Edits to a minibinder against a Vibrio leucine-rich repeat protein

The target is a leucine-rich repeat protein from Vibrio, possibly one domain of it: MTTHTLEVNDVKFDKETGTILSYEADYRDIEIPSHFDNVEVRTIGRNAFCHNCITNIILPNTLQRLEYGALSMNFITHIVVPESVEFIGEYALYMEDAEI

The starting binder is: RRRRDADGPFFRLVIEFRDARGRRRIIAMFIGPSGRVNVSLDPSSTAAEARRVPPSAAGFSADERRAAARFLRKLAPAFPPRHQRFLRRFFR

Folding the sequences together gives this model.
Amino acid sequence: MTTHTLEVNDVKFDKETGTILSYEADYRDIEIPSHFDNVEVRTIGRNAFCHNCITNIILPNTLQRLEYGALSMNFITHIVVPESVEFIGEYALYMEDAEI
Amino acid sequence: RRRRDADGPFFRLVIEFRDARGRRRIIAMFIGPSGRVNVSLDPSSTAAEARRVPPSAAGFSADERRAAARFLRKLAPAFPPRHQRFLRRFFR
């Protein structure tokens, strides 16, 4: 299947901080672009993608922060952390027993 | 399909990153429900193989071990406190 590159309407996005506040779509194999509407995506916010059955996510090279629980409780088994990421918050990558 | 066992099964997470010199590095983590974390720098390893290779004796270069340790310290907050002790001490 083809990885879906997110569009601005797939998320709630804070243009002032470059923060994805929440994931609003149902795609499970996704790519976060480097920009929404010419604003760099710099932060994945608290619990933004939590509990969304995501199996694959490609992070942009503009990304600086993964906040608390940002990608938690999905089915991600392989991830590339861009070198731009300077902060990874509590539970950001935690995928506790996804077989529940 | 194994679950609810305090000592297994392990959740497998493979993380790719670039170290301070831009070299591609890969860490395979085997994350247990009881707080145990086994680590391998060989992404094809099973959880059992990772258990049998102590973190400090994995046969990896000192440079590879330092890069992994540095990254794991940055990564540790991403996990519950019960796992963080293992992650911060890996490859010491």
């Amino acid at each position: 299947m083809t990885t879906h590159t997110l569009e601005v309407n797939d998320v709630k996005f804070d243009k002032e901080t470059g923060t994805i506040l929440s994931y609003e779509a149902d795609y499970r194999d996704i790519e976060i672009p480097s920009h929404f509407d010419n604003v760099e995506v710099r932060t994945i916010g608290r619990n933004a993608f939590c509990h969304n059955c995501i199996t694959n996510i490609i992070l942009p090279n503009t990304l600086q922060r993964l906040e608390y629980g940002a990608l938690s409780m999905n089915f991600i088994t392989h991830i590339v952390v861009p070198e731009s990421v300077e902060f990874i918050g509590e539970y950001a990558l935690y995928m506790e027993d996804a077989e529940i | 399909r194994r679950r609810r066992d305090a000592d297994g099964p392990f959740f497998r997470l493979v993380i790719e990153f670039r170290d301070a010199r831009g070299r591609r590095r890969i860490i395979a983590m085997f994350i247990g429900p009881s707080g145990r974390v086994n680590v391998s720098l060989d992404p094809s390893s099973t959880a059992a193989e990772a258990r049998r290779v102590p973190p400090s004796a994995a046969g990896f270069s000192a440079d590879e071990r330092r890069a992994a340790a540095r990254f794991l310290r940055k990564l540790a907050p991403a996990f519950p406190p019960r796992h963080q002790r293992f992650l911060r001490r890996f490859f010491r």

All structures and effects on binding here are a model's best estimates, and none has been measured.

Q: What happens to the binder with isoleucine in place of Leu13, proline in place of Arg18 and alanine in place of Pro55?

A: The combination is computed to be unfavorable. In the binder's first strand, Leu13 rests against target Thr77 and Arg18 grazes target Glu83, while loop residue Pro55 has no lasting contact. The variant cannot be placed reliably. Proline suits strands poorly, but its role is not isolated.

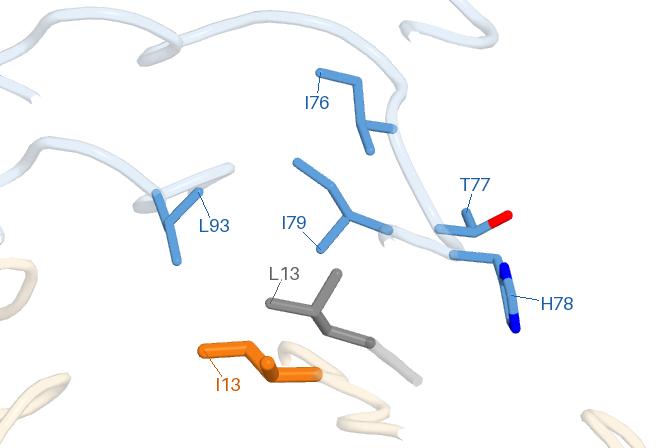
Isoleucine in place of Leu13, overlaid on the parent's pose near target Thr77 and Ile79, with the old side chain gray, the new one orange and target residues blue. Dashes in these pictures mark polar contacts in a single prediction; the text follows the consensus of the predictions, so the two can differ.

Q: What about valine in place of Leu13 alone?

A: This is a predicted loss. Leucine's contact with target Thr77 gives way to an uncertain binding position. Valine is shorter and, like isoleucine, branches next to the backbone, so it may lack the reach this site needs.

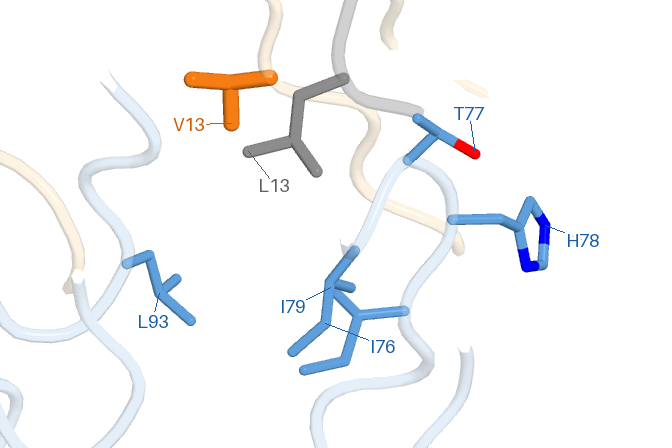
Valine in place of Leu13, overlaid on the parent's pose near target Ile76, Thr77 and Leu93.

Q: How does the binder fare with glutamine in place of Arg2, leucine in place of Arg3 and alanine in place of Ile31?

A: The predicted effect is negative. Neither the arginines of the N-terminal loop nor Ile31 in the second strand steadily touches the target, so contacts do not explain why no dependable pose emerges. Shrinking Ile31 might loosen the binder's fold.

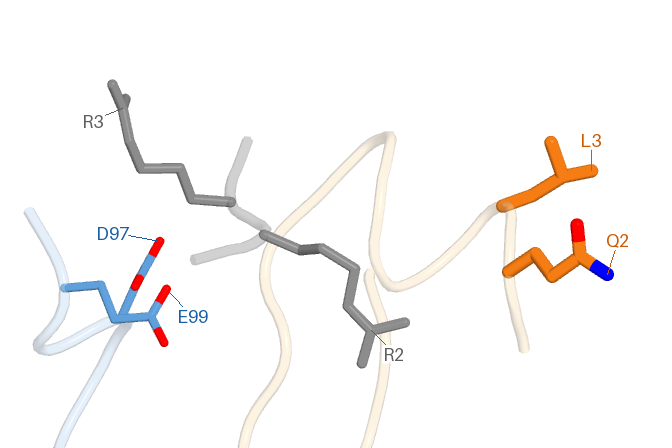
Glutamine in place of Arg2 and leucine in place of Arg3, overlaid on the parent's pose near target Asp97 and Glu99.

Q: What follows from histidine in place of Pro77, phenylalanine in place of Ala78 and valine in place of Pro80?

A: The modelled interface deteriorates. At the end of the binder's second helix, Pro77 and Ala78 make backbone hydrogen bonds with target Tyr91, and Ala78 also bonds to target Ala92 and touches Leu93. Binder Pro80 lies against target Tyr91 and Tyr94. The variant's placement is unresolved, perhaps because such close backbone contact needs compact residues and proline's rigidity.

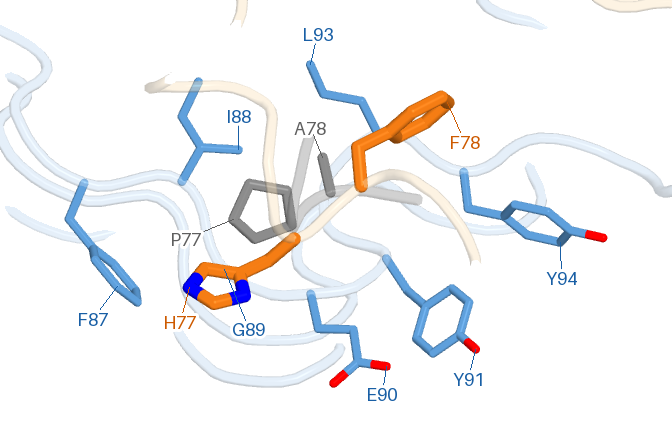
Histidine in place of Pro77 and phenylalanine in place of Ala78, near target Tyr91, Leu93 and Tyr94.

Q: What comes of valine in place of Pro9, glutamine in place of Leu13, and tyrosine in place of both Phe79 and His83?

A: The result is a predicted gain, and this variant becomes the parent sequence. Where leucine leaned on target Thr77, Gln13 hydrogen-bonds to the backbone of target Ile76 and Leu93, a job that suits its long, amide-tipped side chain. In the third helix, Tyr83 settles against target Tyr94, which histidine only brushed. Loop residue Tyr79 keeps the contact with target Leu93 but not Tyr94, and position 9 stays clear of the target.

The binder also gives up Ile15's contact with target Ile79 and the hydrogen bonds from Ala78 to target Ala92 and from Arg82 to target Tyr94. No edit can be credited alone.

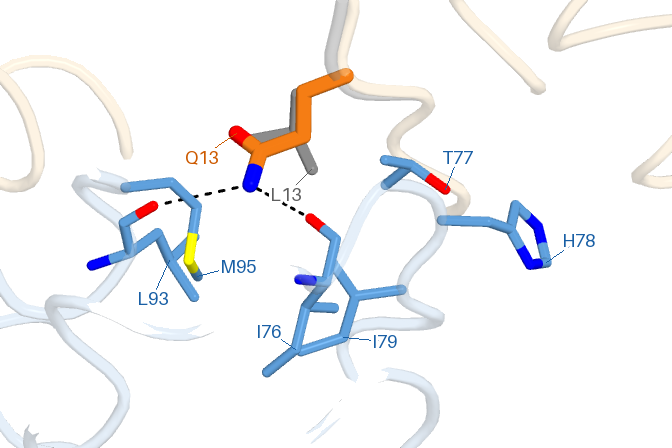
Glutamine in place of Leu13, near target Ile76, Thr77 and Leu93.

Q: How about glutamate in place of Arg1, proline in place of Val14, threonine in place of Ala47 and histidine in place of Lys74?

A: These are predicted to be strongly deleterious, and no credible pose remains. In the parent sequence, Arg1 touches target Ile100, Val14 pairs with the backbone of target Thr77 and Ile79, and Ala47 has no steady partner. Lys74, in the second helix, bonds to the backbone of target Val85 and lies along Glu86 and Ile88. Proline lacks the amide hydrogen used in strand pairing, making it a plausible cause.

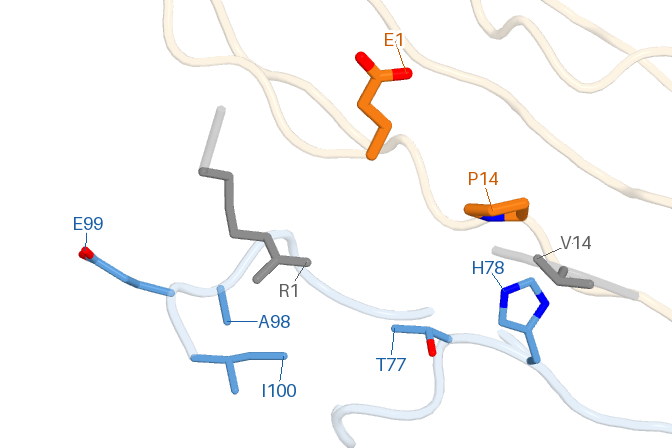
Proline in place of Val14 and glutamate in place of Arg1, near target Thr77, His78 and Ile100.

Q: What is the effect of histidine in place of Arg4, asparagine in place of Lys74 and leucine in place of Pro80?

A: A large loss is predicted, with the binder's position left uncertain. Arg4 has no regular contact. Asparagine may be too short to reach target Val85 as lysine does, and leucine gives up the ring that Pro80 sets against target Tyr91 and Tyr94. Either could matter.

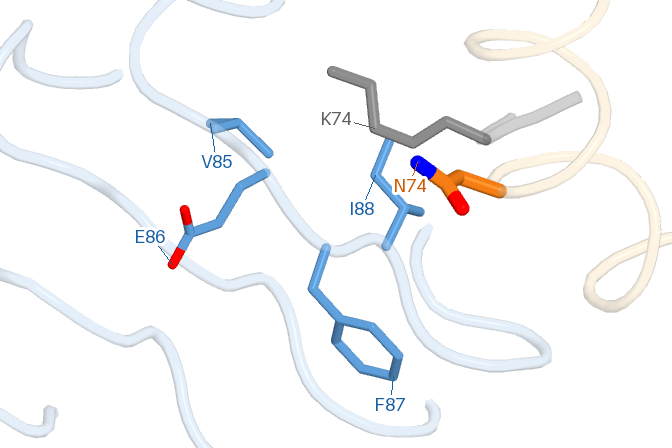
Asparagine in place of Lys74, near target Val85, Glu86 and Ile88.

Q: What does lysine in place of Glu16 do by itself?

A: The modelled interface deteriorates sharply. Binder Glu16 pairs with the backbone of target Ile79 and Val81 and touches Val80, whereas the lysine variant has no trustworthy pose. Lysine could make the same backbone bonds, so the side chain probably matters, perhaps through charge reversal in an already arginine-rich binder.

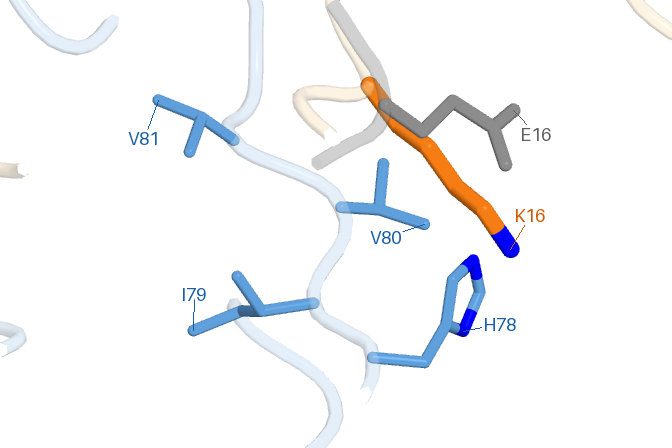
Lysine in place of Glu16, overlaid on the parent's pose near target His78, Ile79, Val80 and Val81.

Q: How does the design respond to proline in place of Ala47, tryptophan in place of Phe60 and valine in place of Ala68?

A: The modelled interface improves, and these edits join the parent sequence. The positions, in the first helix, a loop and the second helix, make no steady target contact before or after. Elsewhere, binder Phe10 meets target Asp97 and Ile15 regains target Ile79. Any benefit is presumably indirect, through the binder's fold.

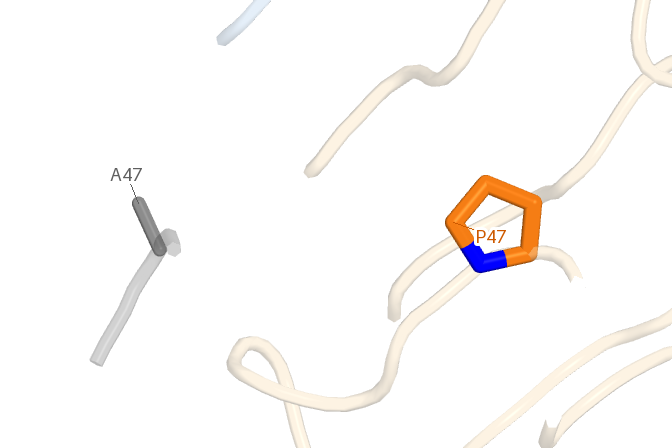
Proline in place of Ala47, with the old binder overlaid on the new pose and no target residue near enough to draw.

Q: What about leucine in place of Pro33, asparagine in place of Lys74, valine in place of Pro77 and tryptophan in place of Tyr83?

A: The set is computed to be very unfavorable, without a convincing pose. Loop residue Pro33 has no steady partner, but the others hold target Val85, Tyr91 and Tyr94, respectively. Replacements at binder positions 74 and 77 again accompany a loss, though neither is isolated.

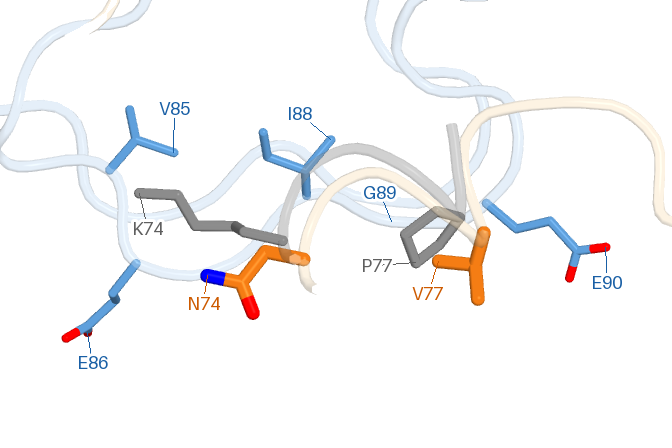
Asparagine in place of Lys74 and valine in place of Pro77, near target Val85, Ile88 and Glu90.

Q: What happens with methionine in place of Phe10, aspartate in place of Glu16 and lysine in place of Tyr79?

A: The predicted effect is strongly negative, and the complex cannot be modelled with confidence. In this parent sequence, Phe10 touches target Asp97, Tyr79 touches target Tyr94, and Glu16 also hydrogen-bonds to target His78. Aspartate keeps the charge but may fall short of the histidine, although removing the aromatic rings could equally be responsible.

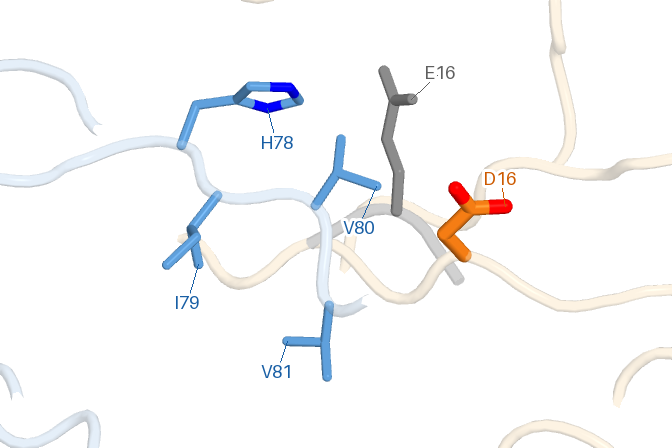
Aspartate in place of Glu16, near target His78 and Val80.

Q: What does arginine in place of Gln84 do?

A: It is predicted to be neutral and is not kept. Glutamine, in the binder's third helix, has no steady partner, while arginine forms a salt bridge with target Glu90. Such charge pairs may add little when they compete with water.

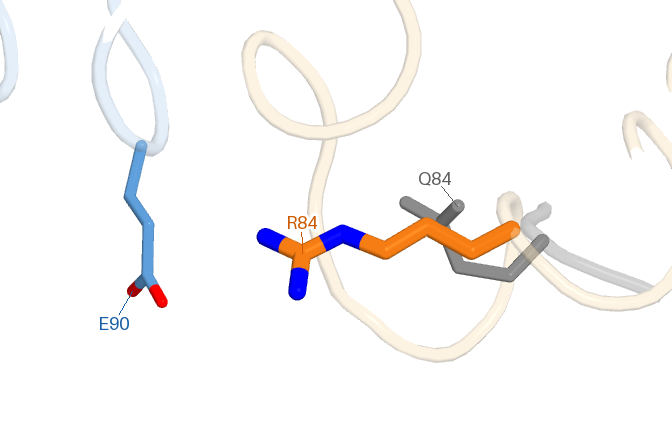
Arginine in place of Gln84, with target Glu90.

Q: How does the binder fare with leucine in place of Val14 and arginine in place of both Glu16 and Lys74?

A: This brings a large predicted loss. Leu14 keeps valine's contacts, and Arg16 keeps the strand pairing but loses target His78. Arg74 still touches target Glu86, but loses Ile88 and the bond to Val85. Binder Tyr79 picks up target Leu93. The result fits a preference for glutamate at position 16 and lysine at 74, without separating them.

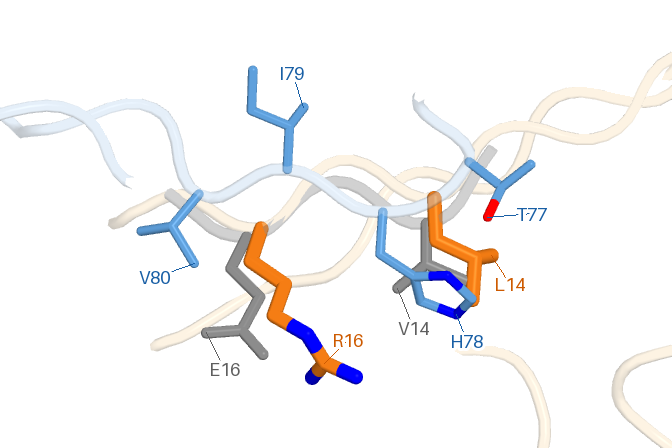
Arginine in place of Glu16 and leucine in place of Val14, near target Thr77, His78 and Val80.

Q: What comes of valine in place of Ile15, isoleucine in place of Pro80, arginine in place of Pro81 and histidine in place of Tyr83?

A: The modelled interface deteriorates. The shorter Val15 only skims target Ile79, and the other new residues lose touch with target Tyr91 and Tyr94. The binder shifts, breaking Pro77's bond to target Tyr91. New contacts, such as binder Phe71 against target Ile88, apparently do not compensate.

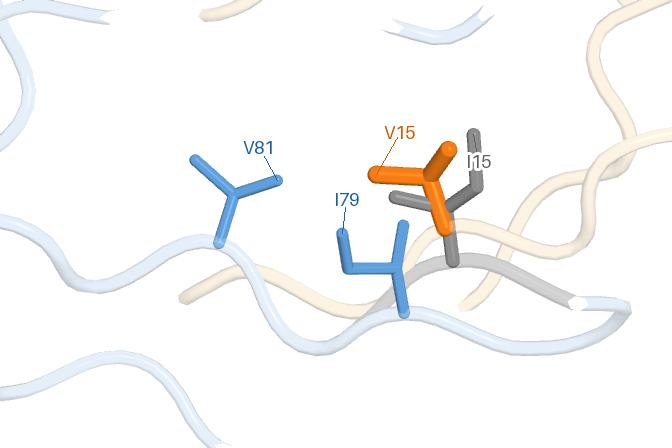
Valine in place of Ile15, near target Ile79 and Val81.

Q: What is the effect of phenylalanine in place of Ile31?

A: It is predicted to be highly beneficial and enters the parent sequence. Neither side chain steadily touches the target. Binder Tyr79 gains target Leu93 and Phe10 loses target Asp97, which hardly explains so large an effect. The bigger ring may fill out the binder's fold, consistent with the earlier loss in the variant carrying alanine here.

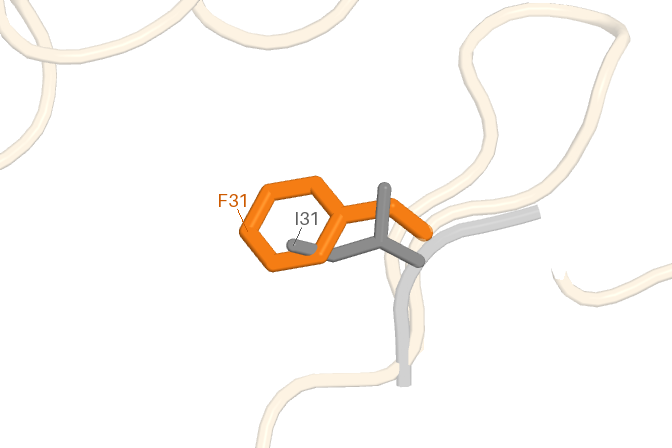
Phenylalanine in place of Ile31, with no target residue near enough to draw.

Q: What about leucine in place of Phe17 and proline in place of Tyr83?

A: The pair is computed to be highly unfavorable and yields no reliable placement. Binder Phe17 only grazes target Val81, while Tyr83 rests on target Tyr94. Proline removes that aromatic contact and may distort the third helix, though leucine could also contribute.

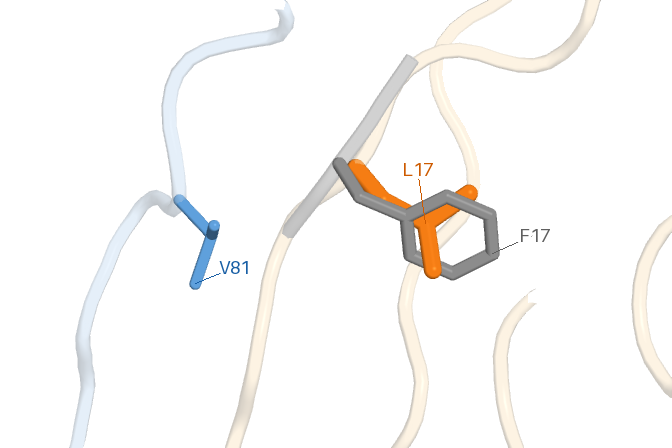
Leucine in place of Phe17, near target Val81.

Q: What follows from leucine in place of Val53 and arginine in place of Gln84?

A: The predicted effect is positive, and both edits are carried forward. Arg84 lies against target Glu90 and forms a salt bridge that glutamine lacks, while loop position 53 stays off the interface. Binder Phe10 regains target Asp97, and Ala78 rests on target Ala92 but loses its bond to Tyr91. Arg84 alone was computed as neutral in an earlier parent sequence, so the gain could reflect Leu53, the combination or the changed background.

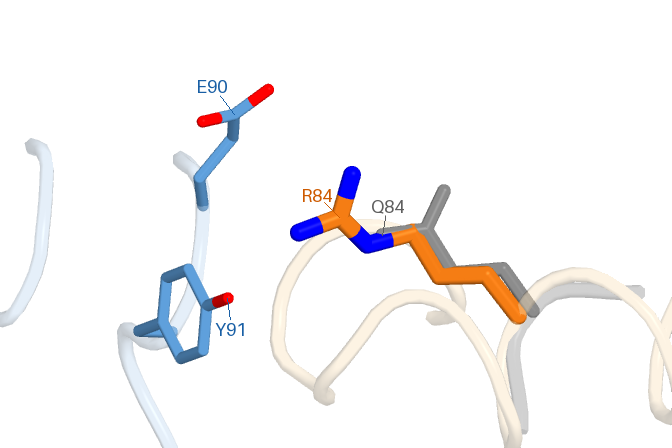
Arginine in place of Gln84, near target Glu90 and Tyr91.

Q: What happens with leucine in place of Val14, arginine in place of Tyr79 and glutamate in place of Arg82?

A: The modelled interface deteriorates greatly. Leu14 preserves the strand pairing, but Arg79 trades hydrophobic contact with target Leu93 for a salt bridge to Glu90, and Glu82 loses a faint contact with target Tyr94. The binder moves, gaining backbone bonds to target Ile88 while losing those to Tyr91 and Ala92. Position 79 may need an aromatic ring to hold this region in place.

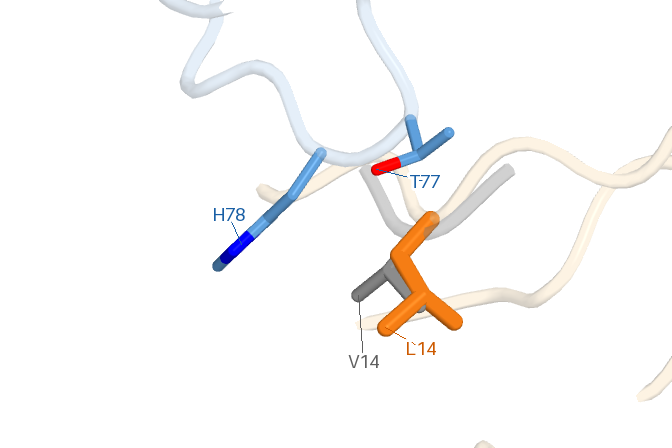
Leucine in place of Val14, near target Thr77 and His78.

The best design overall is the variant that added Leu53 and Arg84, with a confidently modelled interface and a large predicted gain over the start: RRRRDADGVFFRQVIEFRDARGRRRIIAMFFGPSGRVNVSLDPSSTPAEARRLPPSAAGWSADERRAVARFLRKLAPAYPPRYRRFLRRFFR

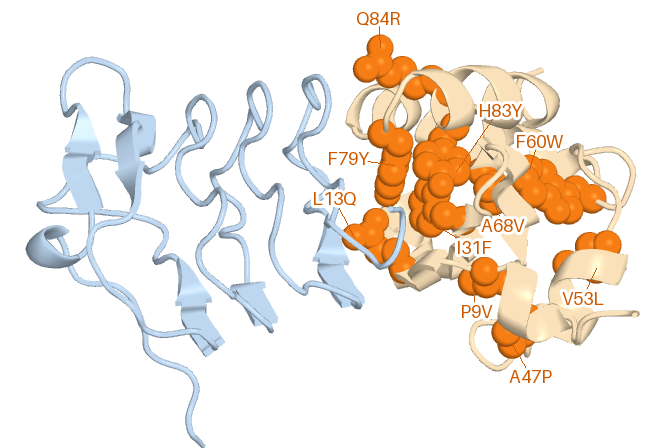
The final complex, with the target pale blue, the binder pale orange and side chains that differ from the start as orange spheres.

The predictions favor a binder strand that pairs with target Thr77, Ile79 and Val81 through Val14 and Glu16. Along that strand, they favor a long hydrogen-bonding side chain such as glutamine at position 13, hydrophobic isoleucine at 15 and glutamate at 16. Nearby, they favor lysine at binder position 74 reaching target Val85, compact Pro77, Ala78 and Pro80 against target Tyr91 to Tyr94, and aromatic rings at binder positions 79 and 83. Arg84 complements target Glu90, although that bridge alone brings no predicted gain. Away from the interface, phenylalanine at 31 gives the clearest computed benefit of any single edit.

The predictions argue against valine at binder position 13 and lysine at 16. With less certainty, since these edits came in groups, they also disfavor prolines in the pairing strand, charged residues at 79, and replacing Lys74, Pro77 or Pro80.